# Mutating a minibinder against a bacterial thioredoxin

An arginine stands out from a short helix on this target, a thioredoxin family protein from Microbacteriaceae, offering both a positive charge and a long stem to lean against. Around it lie a proline, an alanine and loops with exposed backbone. A script chose mutations in a 76-residue minibinder against this site, applying each set to the best design so far, called the reference. All structures and outcomes here come from computational predictions, not measurements.

Target: MTERIAPGDLDADAWGTRATLVQFSTEVCSRCPGTRRLLHRVADTRDGVTVLDVDVTHRPDLARRFTLRASPTVLVLDADGTPRSRFDGPPQPADVERELSLLDA

Starting binder: GERFEAEIYNEEQKEFIELLEAGDIEEAKKLVRGNPIFLEAKSKKQAEKMKKRLKEFDLLAVVDEEGNYLMIFPKQ

Backbone model:
Amino acid sequence: MTERIAPGDLDADAWGTRATLVQFSTEVCSRCPGTRRLLHRVADTRDGVTVLDVDVTHRPDLARRFTLRASPTVLVLDADGTPRSRFDGPPQPADVERELSLLDA
Amino acid sequence: GERFEAEIYNEEQKEFIELLEAGDIEEAKKLVRGNPIFLEAKSKKQAEKMKKRLKEFDLLAVVDEEGNYLMIFPKQ
């Protein structure tokens, strides 16, 4: 979990210049649409923060690699693609904001 | 009844395993309908037991290449 993730590992071209909020989601997931909207709201107030939604319904390799225990699962990656925090299940907005602020410190 | 050995990290996982062991098909399906269940069985043998039980419950299991990590979905 602490190792750097390459953008191509999640089919992305690049990470956000300051952070990337990754949501691992599934096709059947009642809590995922609301979490996606929350992550975008948080990211939209900050330069260099992007949101990536990774649907693992047909990707058990990714679900295993990241040891998903719930849908959604959210990672906060720094600019290098290193995971700095993880939420198993929907995070609260304040917690995501706090983690992003810690990256700026 | 039949027992299943998996890594348990949250209440949904615990509840789901208990429902499988109890044979409570309708409550297990109701739980999965809300959100998928992710389970890491303690062995491939345990995962195979779970897959057979899930089939009896008419639930879909997607399993990783190593054969012990399951994503459990409702059948539509």
């Amino acid at each position: 979990m602490t190792e750097r993730i390459a953008p191509g590992d999640l089919d992305a071209d690049a990470w956000g210049t300051r952070a990337t909020l990754v949501q691992f989601s599934t096709e059947v997931c009642s809590r995922c649409p609301g979490t996606r909207r929350l992550l975008h709201r948080v990211a939209d107030t900050r330069d260099g923060v992007t949101v990536l939604d990774v649907d693992v319904t047909h990707r058990p390799d990714l679900a295993r690699r990241f040891t998903l225990r719930a849908s959604p699962t959210v990672l906060v990656l720094d600019a290098d693609g290193t995971p700095r925090s993880r939420f198993d299940g929907p995070p609260q907005p304040a917690d995501v904001e706090r983690e992003l602020s810690l990256l700026d410190a | 009844g039949e027992r299943f050995e998996a890594e348990i990290y949250n209440e949904e996982q615990k509840e789901f395993i208990e429902l499988l062991e109890a044979g409570d098909i309708e409550e297990a399906k109701k739980l999965v309908r809300g959100n998928p269940i992710f389970l890491e069985a303690k062995s491939k043998k345990q995962a195979e037991k779970m897959k057979k039980r899930l089939k009896e419950f008419d639930l879909l299991a997607v399993v990783d290449e190593e054969g012990n990590y399951l994503m459990i979905f409702p059948k539509q």

## Y9Q

The first candidate, Y9Q, scored far below the starting design. The binder's loop residue Y9 had rested against target R69. Glutamine stayed in contact and added a hydrogen bond, but that apparently could not replace a broad aromatic face beside the arginine.

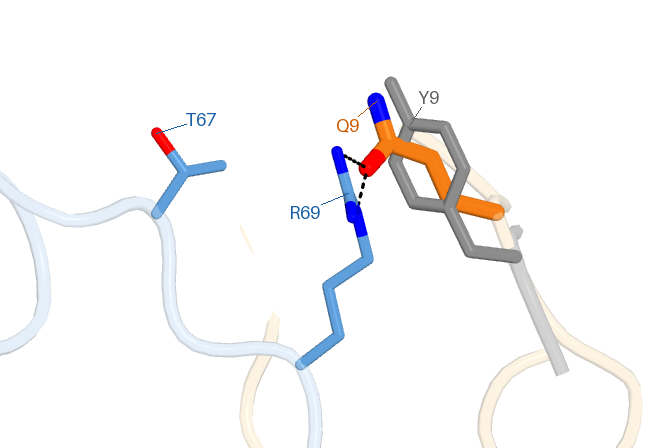
Y9Q near target T67 and R69, with the old side chain in gray, the new one in orange and target residues in blue. The close-ups each come from a single predicted structure, whose polar contacts are dashed; the text follows the consensus of the predictions, so the two can differ.

## E40D

E40D came out behind in the prediction. On the binder's first strand, E40 had formed a salt bridge with target R64, the helix arginine. Aspartate, one carbon shorter, hardly reached it. Binder E66 also lost its bridge to R64, and binder N35 its bond to the backbone of target S30, so the cost may have been spread around.

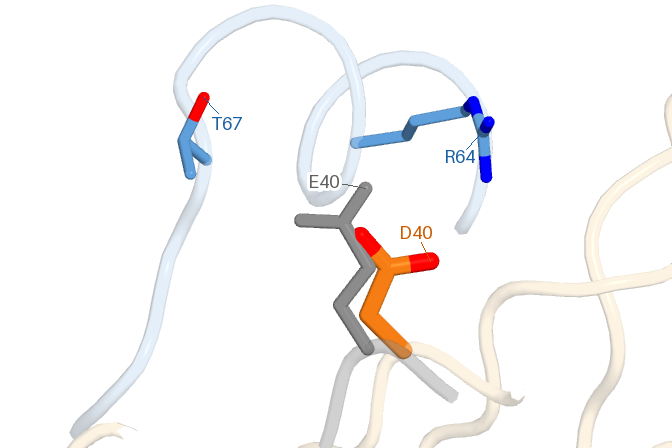
E40D with target R64 and T67.

## Q13R, D64V, E66V and Y69E

Together, Q13R, D64V, E66V and Y69E scored far below the reference. The complex could not be placed reliably. Binder D64 and E66 had both paired with target R64, while binder Y69 lay against target A63 and R64. Stripping these away probably hurt, as might putting an arginine near target R69, but the effects cannot be separated.

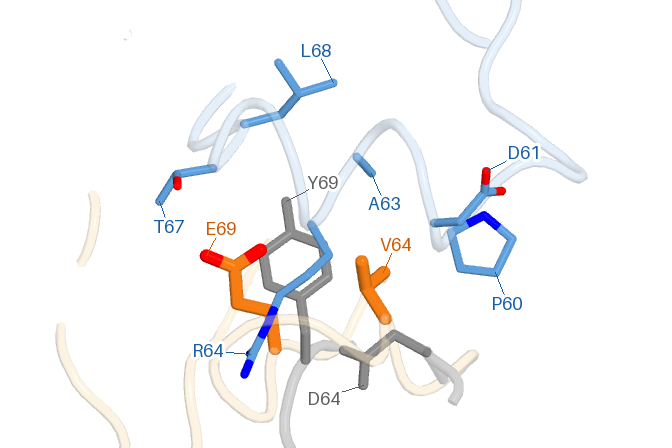
Y69E and D64V laid onto the earlier pose, with target P60, A63, R64 and L68.

## R33E

R33E left the prediction essentially unchanged and was not kept. This position on the binder's second helix only grazed target V28 with either charge.

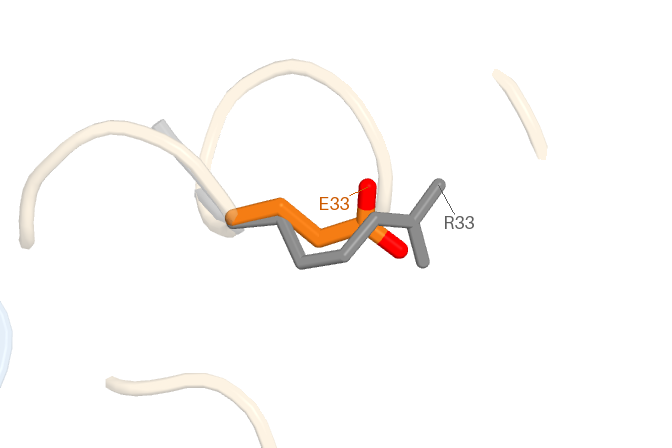
R33E, with no target residue close enough to draw.

## R3V, Y9D, G34D and P74A

The predicted effect of R3V, Y9D, G34D and P74A was negative. On the binder, D9 gained a salt bridge to target R69, D34 kept a backbone bond to target S30, and position 3 stayed out of contact. Alanine lost the proline's contact with target V28, and binder E40 and N68 let go of target R64. No single mutation can be blamed.

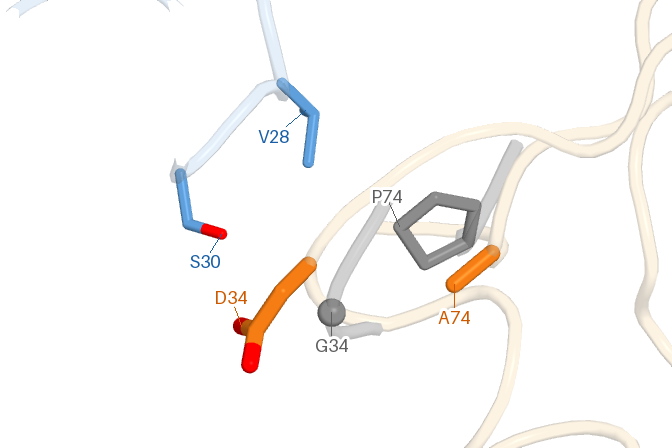
G34D and P74A with target V28 and S30.

## D64L

D64L alone came out far behind. The binder's loop aspartate had sat against target P60 and formed a salt bridge with target R64; with leucine, no dependable binding arrangement emerged. Leucine is similarly branched but uncharged, which suggests that this spot needs the carboxylate.

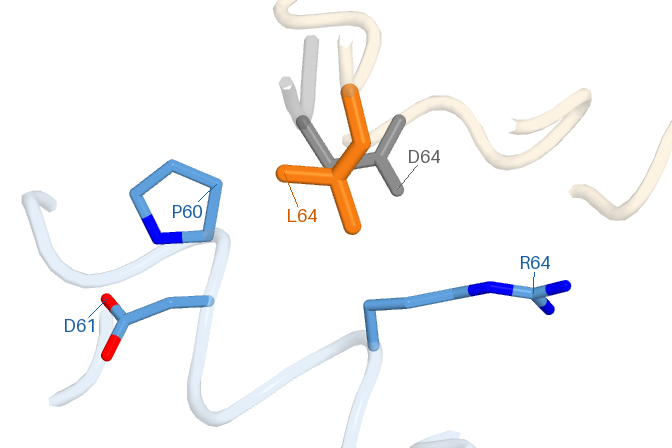
D64L with target P60, D61 and R64.

## Y9E

Y9E scored below the reference. Glutamate kept the contact with target R69 and added a salt bridge. An exposed ion pair competes with water, and this one was evidently worth less than the tyrosine ring.

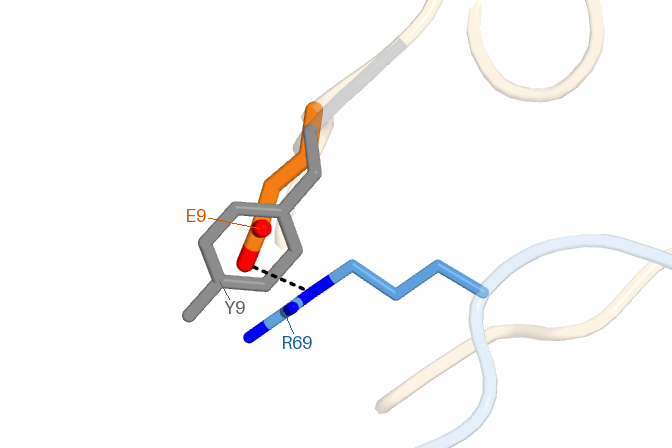
Y9E beside target R69.

## N10S, P36S, F38H and N68V

Combining N10S, P36S, F38H and N68V had a strongly negative predicted effect. No trustworthy pose remained. Binder F38 had nestled among target T26, L68, R69, A70 and S71, with binder P36 alongside, and both became more polar. The two asparagines had hydrogen-bonded to the target's R69 backbone and to R64. Any of these contacts could have mattered.

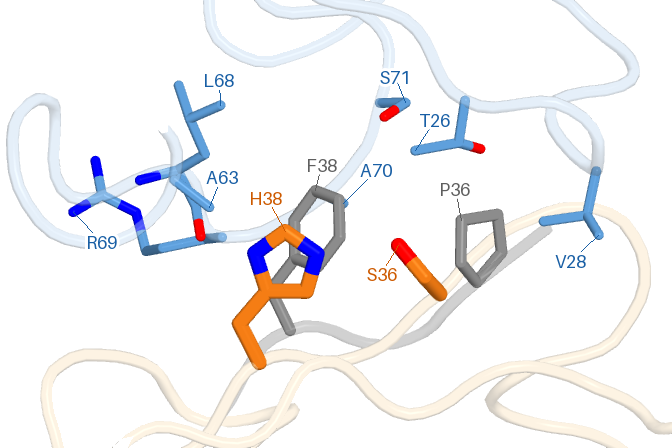
F38H and P36S among target T26, L68, R69, A70 and S71.

## G34Y, F73P, P74L and Q76V

The candidate with G34Y, F73P, P74L and Q76V fell far behind. Binder Y34 kept the backbone bond to target S30, and position 76 stayed clear of the interface. But proline gave up the phenylalanine's contacts with target T26 and T57, leucine only brushed target V28, and binder M71 slipped off target P60 and A63. Proline may have distorted the third strand, though it was not tested alone.

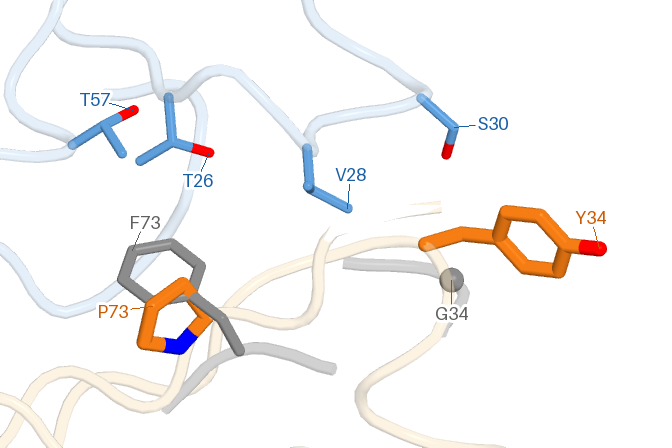
G34Y and F73P with target T26, V28, S30 and T57.

## D58N

D58N scored level with the reference and was set aside. Neither side chain in this binder loop made lasting contact with the target.

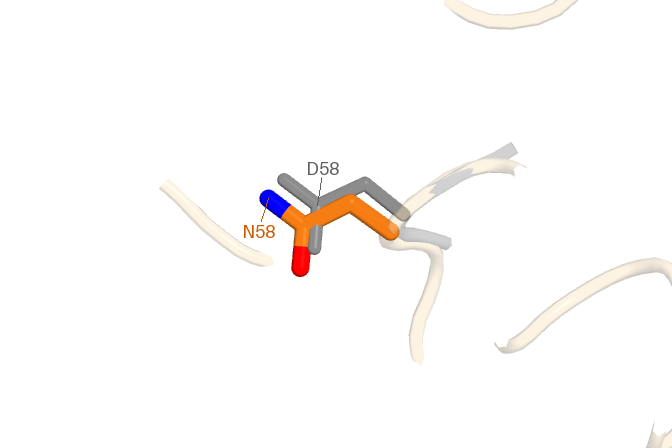
D58N, with no target residue within drawing range.

## M71Y

M71Y scored far below the reference. From the binder's third strand, methionine had fitted among target V56, T57, P60 and A63. With tyrosine the docking became uncertain, plausibly because a rigid, bulky ring cannot follow a surface that a flexible chain can.

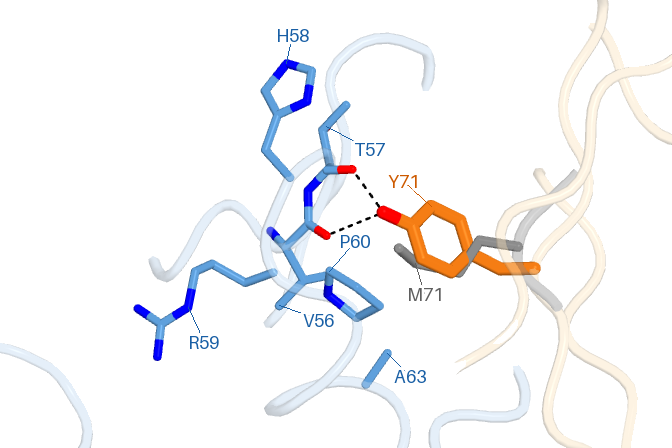
M71Y with target V56, T57, P60 and A63.

## Y9L

Y9L came out behind. Leucine still touched target R69, so the contacts alone do not explain the drop. Since glutamine and glutamate also fell short, the likely advantage of tyrosine is its ring, which can interact favorably with arginine's flat, charged tip.

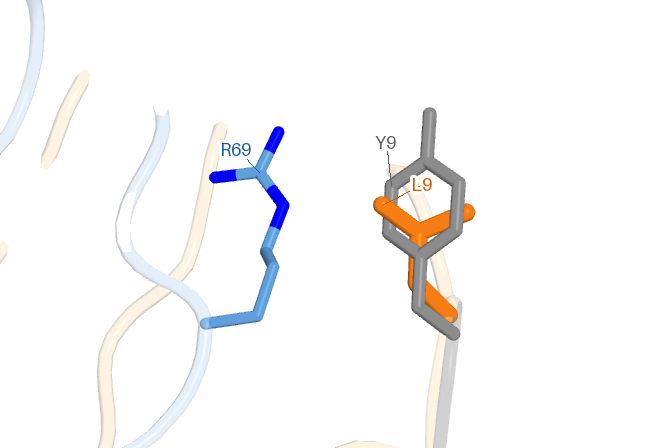
Y9L beside target R69.

## G34N

G34N came out ahead in the prediction and became the reference. Glycine in this binder loop had bonded to target S30 through its backbone. Asparagine made a backbone-to-backbone bond and also settled against the serine. Having a side chain here may add contact or steady the loop.

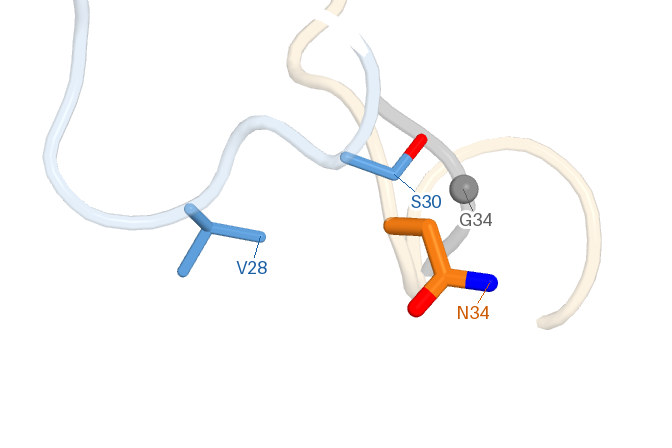
G34N with target V28 and S30.

## N34F, E40W, Y69N and F73N

N34F, E40W, Y69N and F73N together scored far below the new reference. The binder had no convincing placement. It had lost an acid facing target R64, the tyrosine that bonded to the backbone of target A63 and L68, and the phenylalanine over target T26 and T57. Their individual costs are unknown.

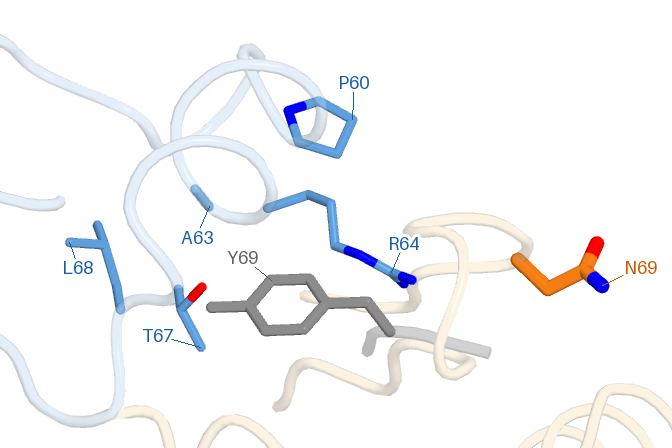
Y69N laid onto the earlier pose, with target A63, R64, T67 and L68.

## I25K, R33E, E40L and V62R

The predicted effect of I25K, R33E, E40L and V62R was positive, and all four were carried forward. On the binder's second strand, V62 had touched target P60. Arginine instead reached target T57 and H58 and hydrogen-bonded to the T57 backbone. Binder K25 made no sustained contact, and E33 remained peripheral.

The gain came although binder L40 gave up the salt bridge to target R64 and binder Y69 lost its bond to target A63, so neither was indispensable. V62R is a plausible contributor, but no candidate isolated it.

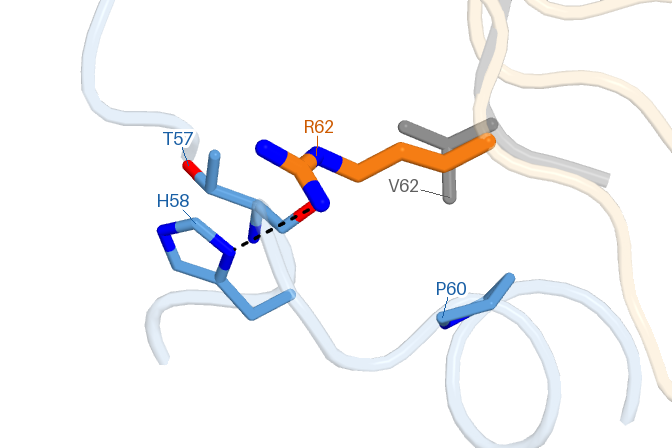
V62R with target T57, H58 and P60.

## N34D

N34D made no real difference to the prediction, so asparagine stayed. The backbone bond to target S30 persisted, as expected of a contact that does not use the side chain.

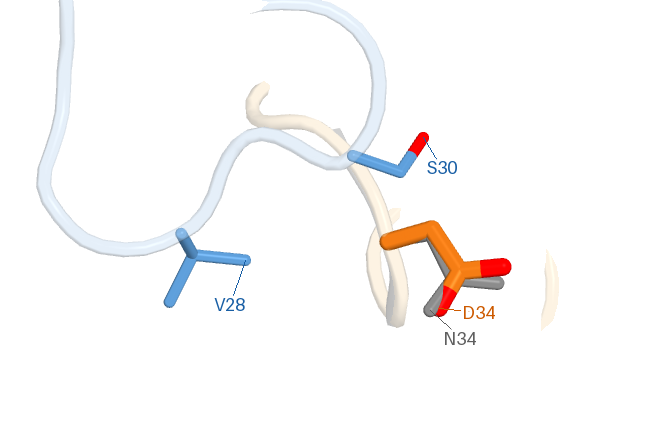
N34D with target V28 and S30.

## E33V, N34S, D64L and E65D

With E33V, N34S, D64L and E65D, the candidate came out far behind. Binder L64 lay against target P60 and D61, without the salt bridge to R64. Binder V33 and D65 met the target only lightly, and S34 still bonded to target S30, but binder N35 lost its own bond there. D64L is the leading suspect, given its earlier result alone.

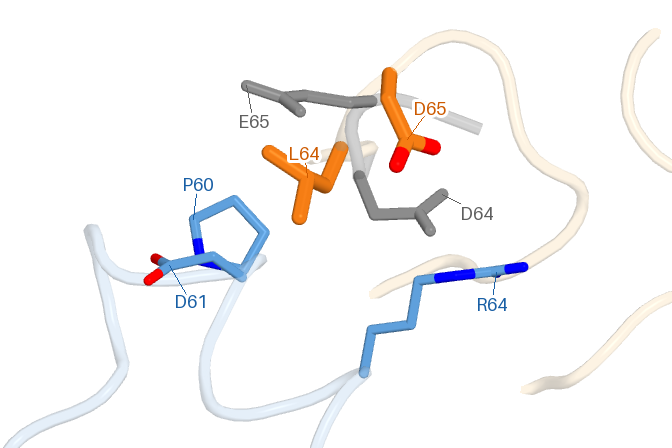
D64L and E65D with target P60, D61 and R64.

## Q13E, N35H, V63I and Y69L

Q13E, N35H, V63I and Y69L scored below the reference. Binder E13 gained a salt bridge to target R69, binder Y9 reached target D88, and position 63 remained marginal. However, histidine lost the hydrogen bond to target S30, leucine lost the one to the backbone of target L68, and binder N10 released the backbone of target R69. These losses may have outweighed the gains.

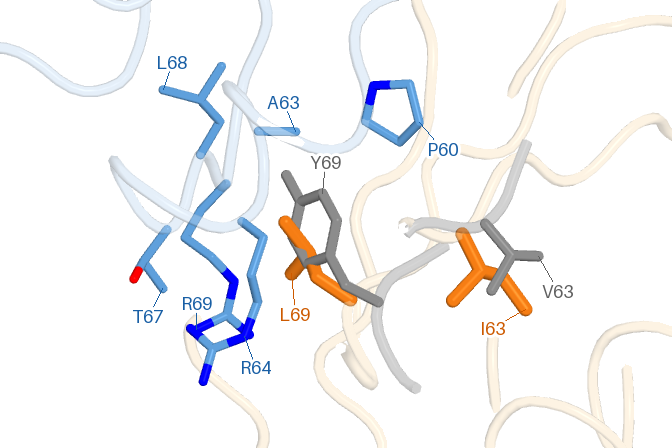
Y69L and V63I with target P60, A63, R64, T67 and L68.

## N34F

N34F alone scored on a par with the reference and was not adopted. The backbone bond to target S30 survived, though binder M71 lost touch with target A63. With asparagine, aspartate and phenylalanine performing alike, the earlier gain over glycine probably did not depend on the amide.

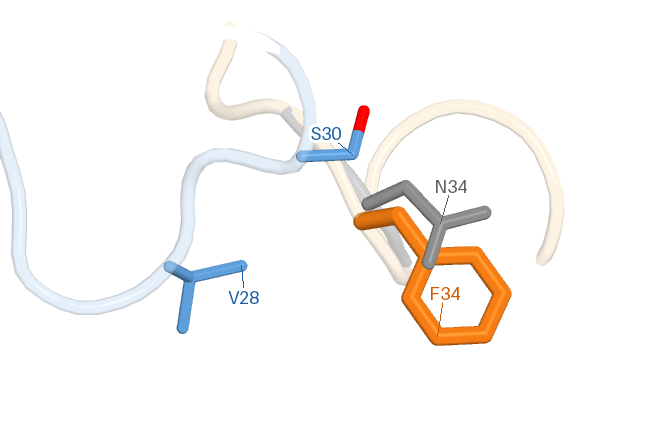
N34F with target V28 and S30.

## The final design

The best design carried G34N together with I25K, R33E, E40L and V62R. It scored far above the start, with a confidently predicted interface.

Final binder: GERFEAEIYNEEQKEFIELLEAGDKEEAKKLVENNPIFLLAKSKKQAEKMKKRLKEFDLLARVDEEGNYLMIFPKQ

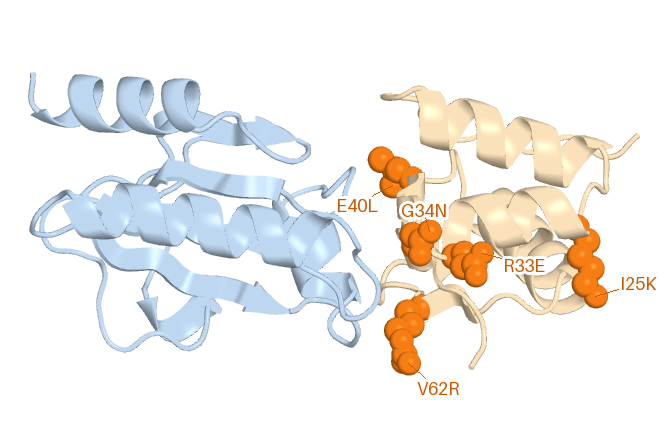
The final complex, with the target in pale blue, the binder in pale orange and side chains that differ from the start as orange spheres.

## What this target wants

The predictions favor acidic side chains around target R64, most clearly binder D64, accompanied by E66 and a hydrogen bond from N68. Beside target R69, they favor tyrosine at binder position 9. At position 71, they favor a flexible methionine fitted among target V56, T57, P60 and A63.

Binder P36, F38, Y69, F73 and P74 supply the remaining nonpolar contact, while N10, N35, Y69 and R62 provide hydrogen bonds, mostly to target backbone. These were changed only in groups, so their individual value is less certain. Binder position 34 engages target S30 through its backbone and accepts varied side chains, with asparagine preferred to glycine.

The modelled results argue against leucine at binder position 64, tyrosine at 71, shortening E40 to aspartate, and trading the ring of Y9 for an extra hydrogen bond or salt bridge.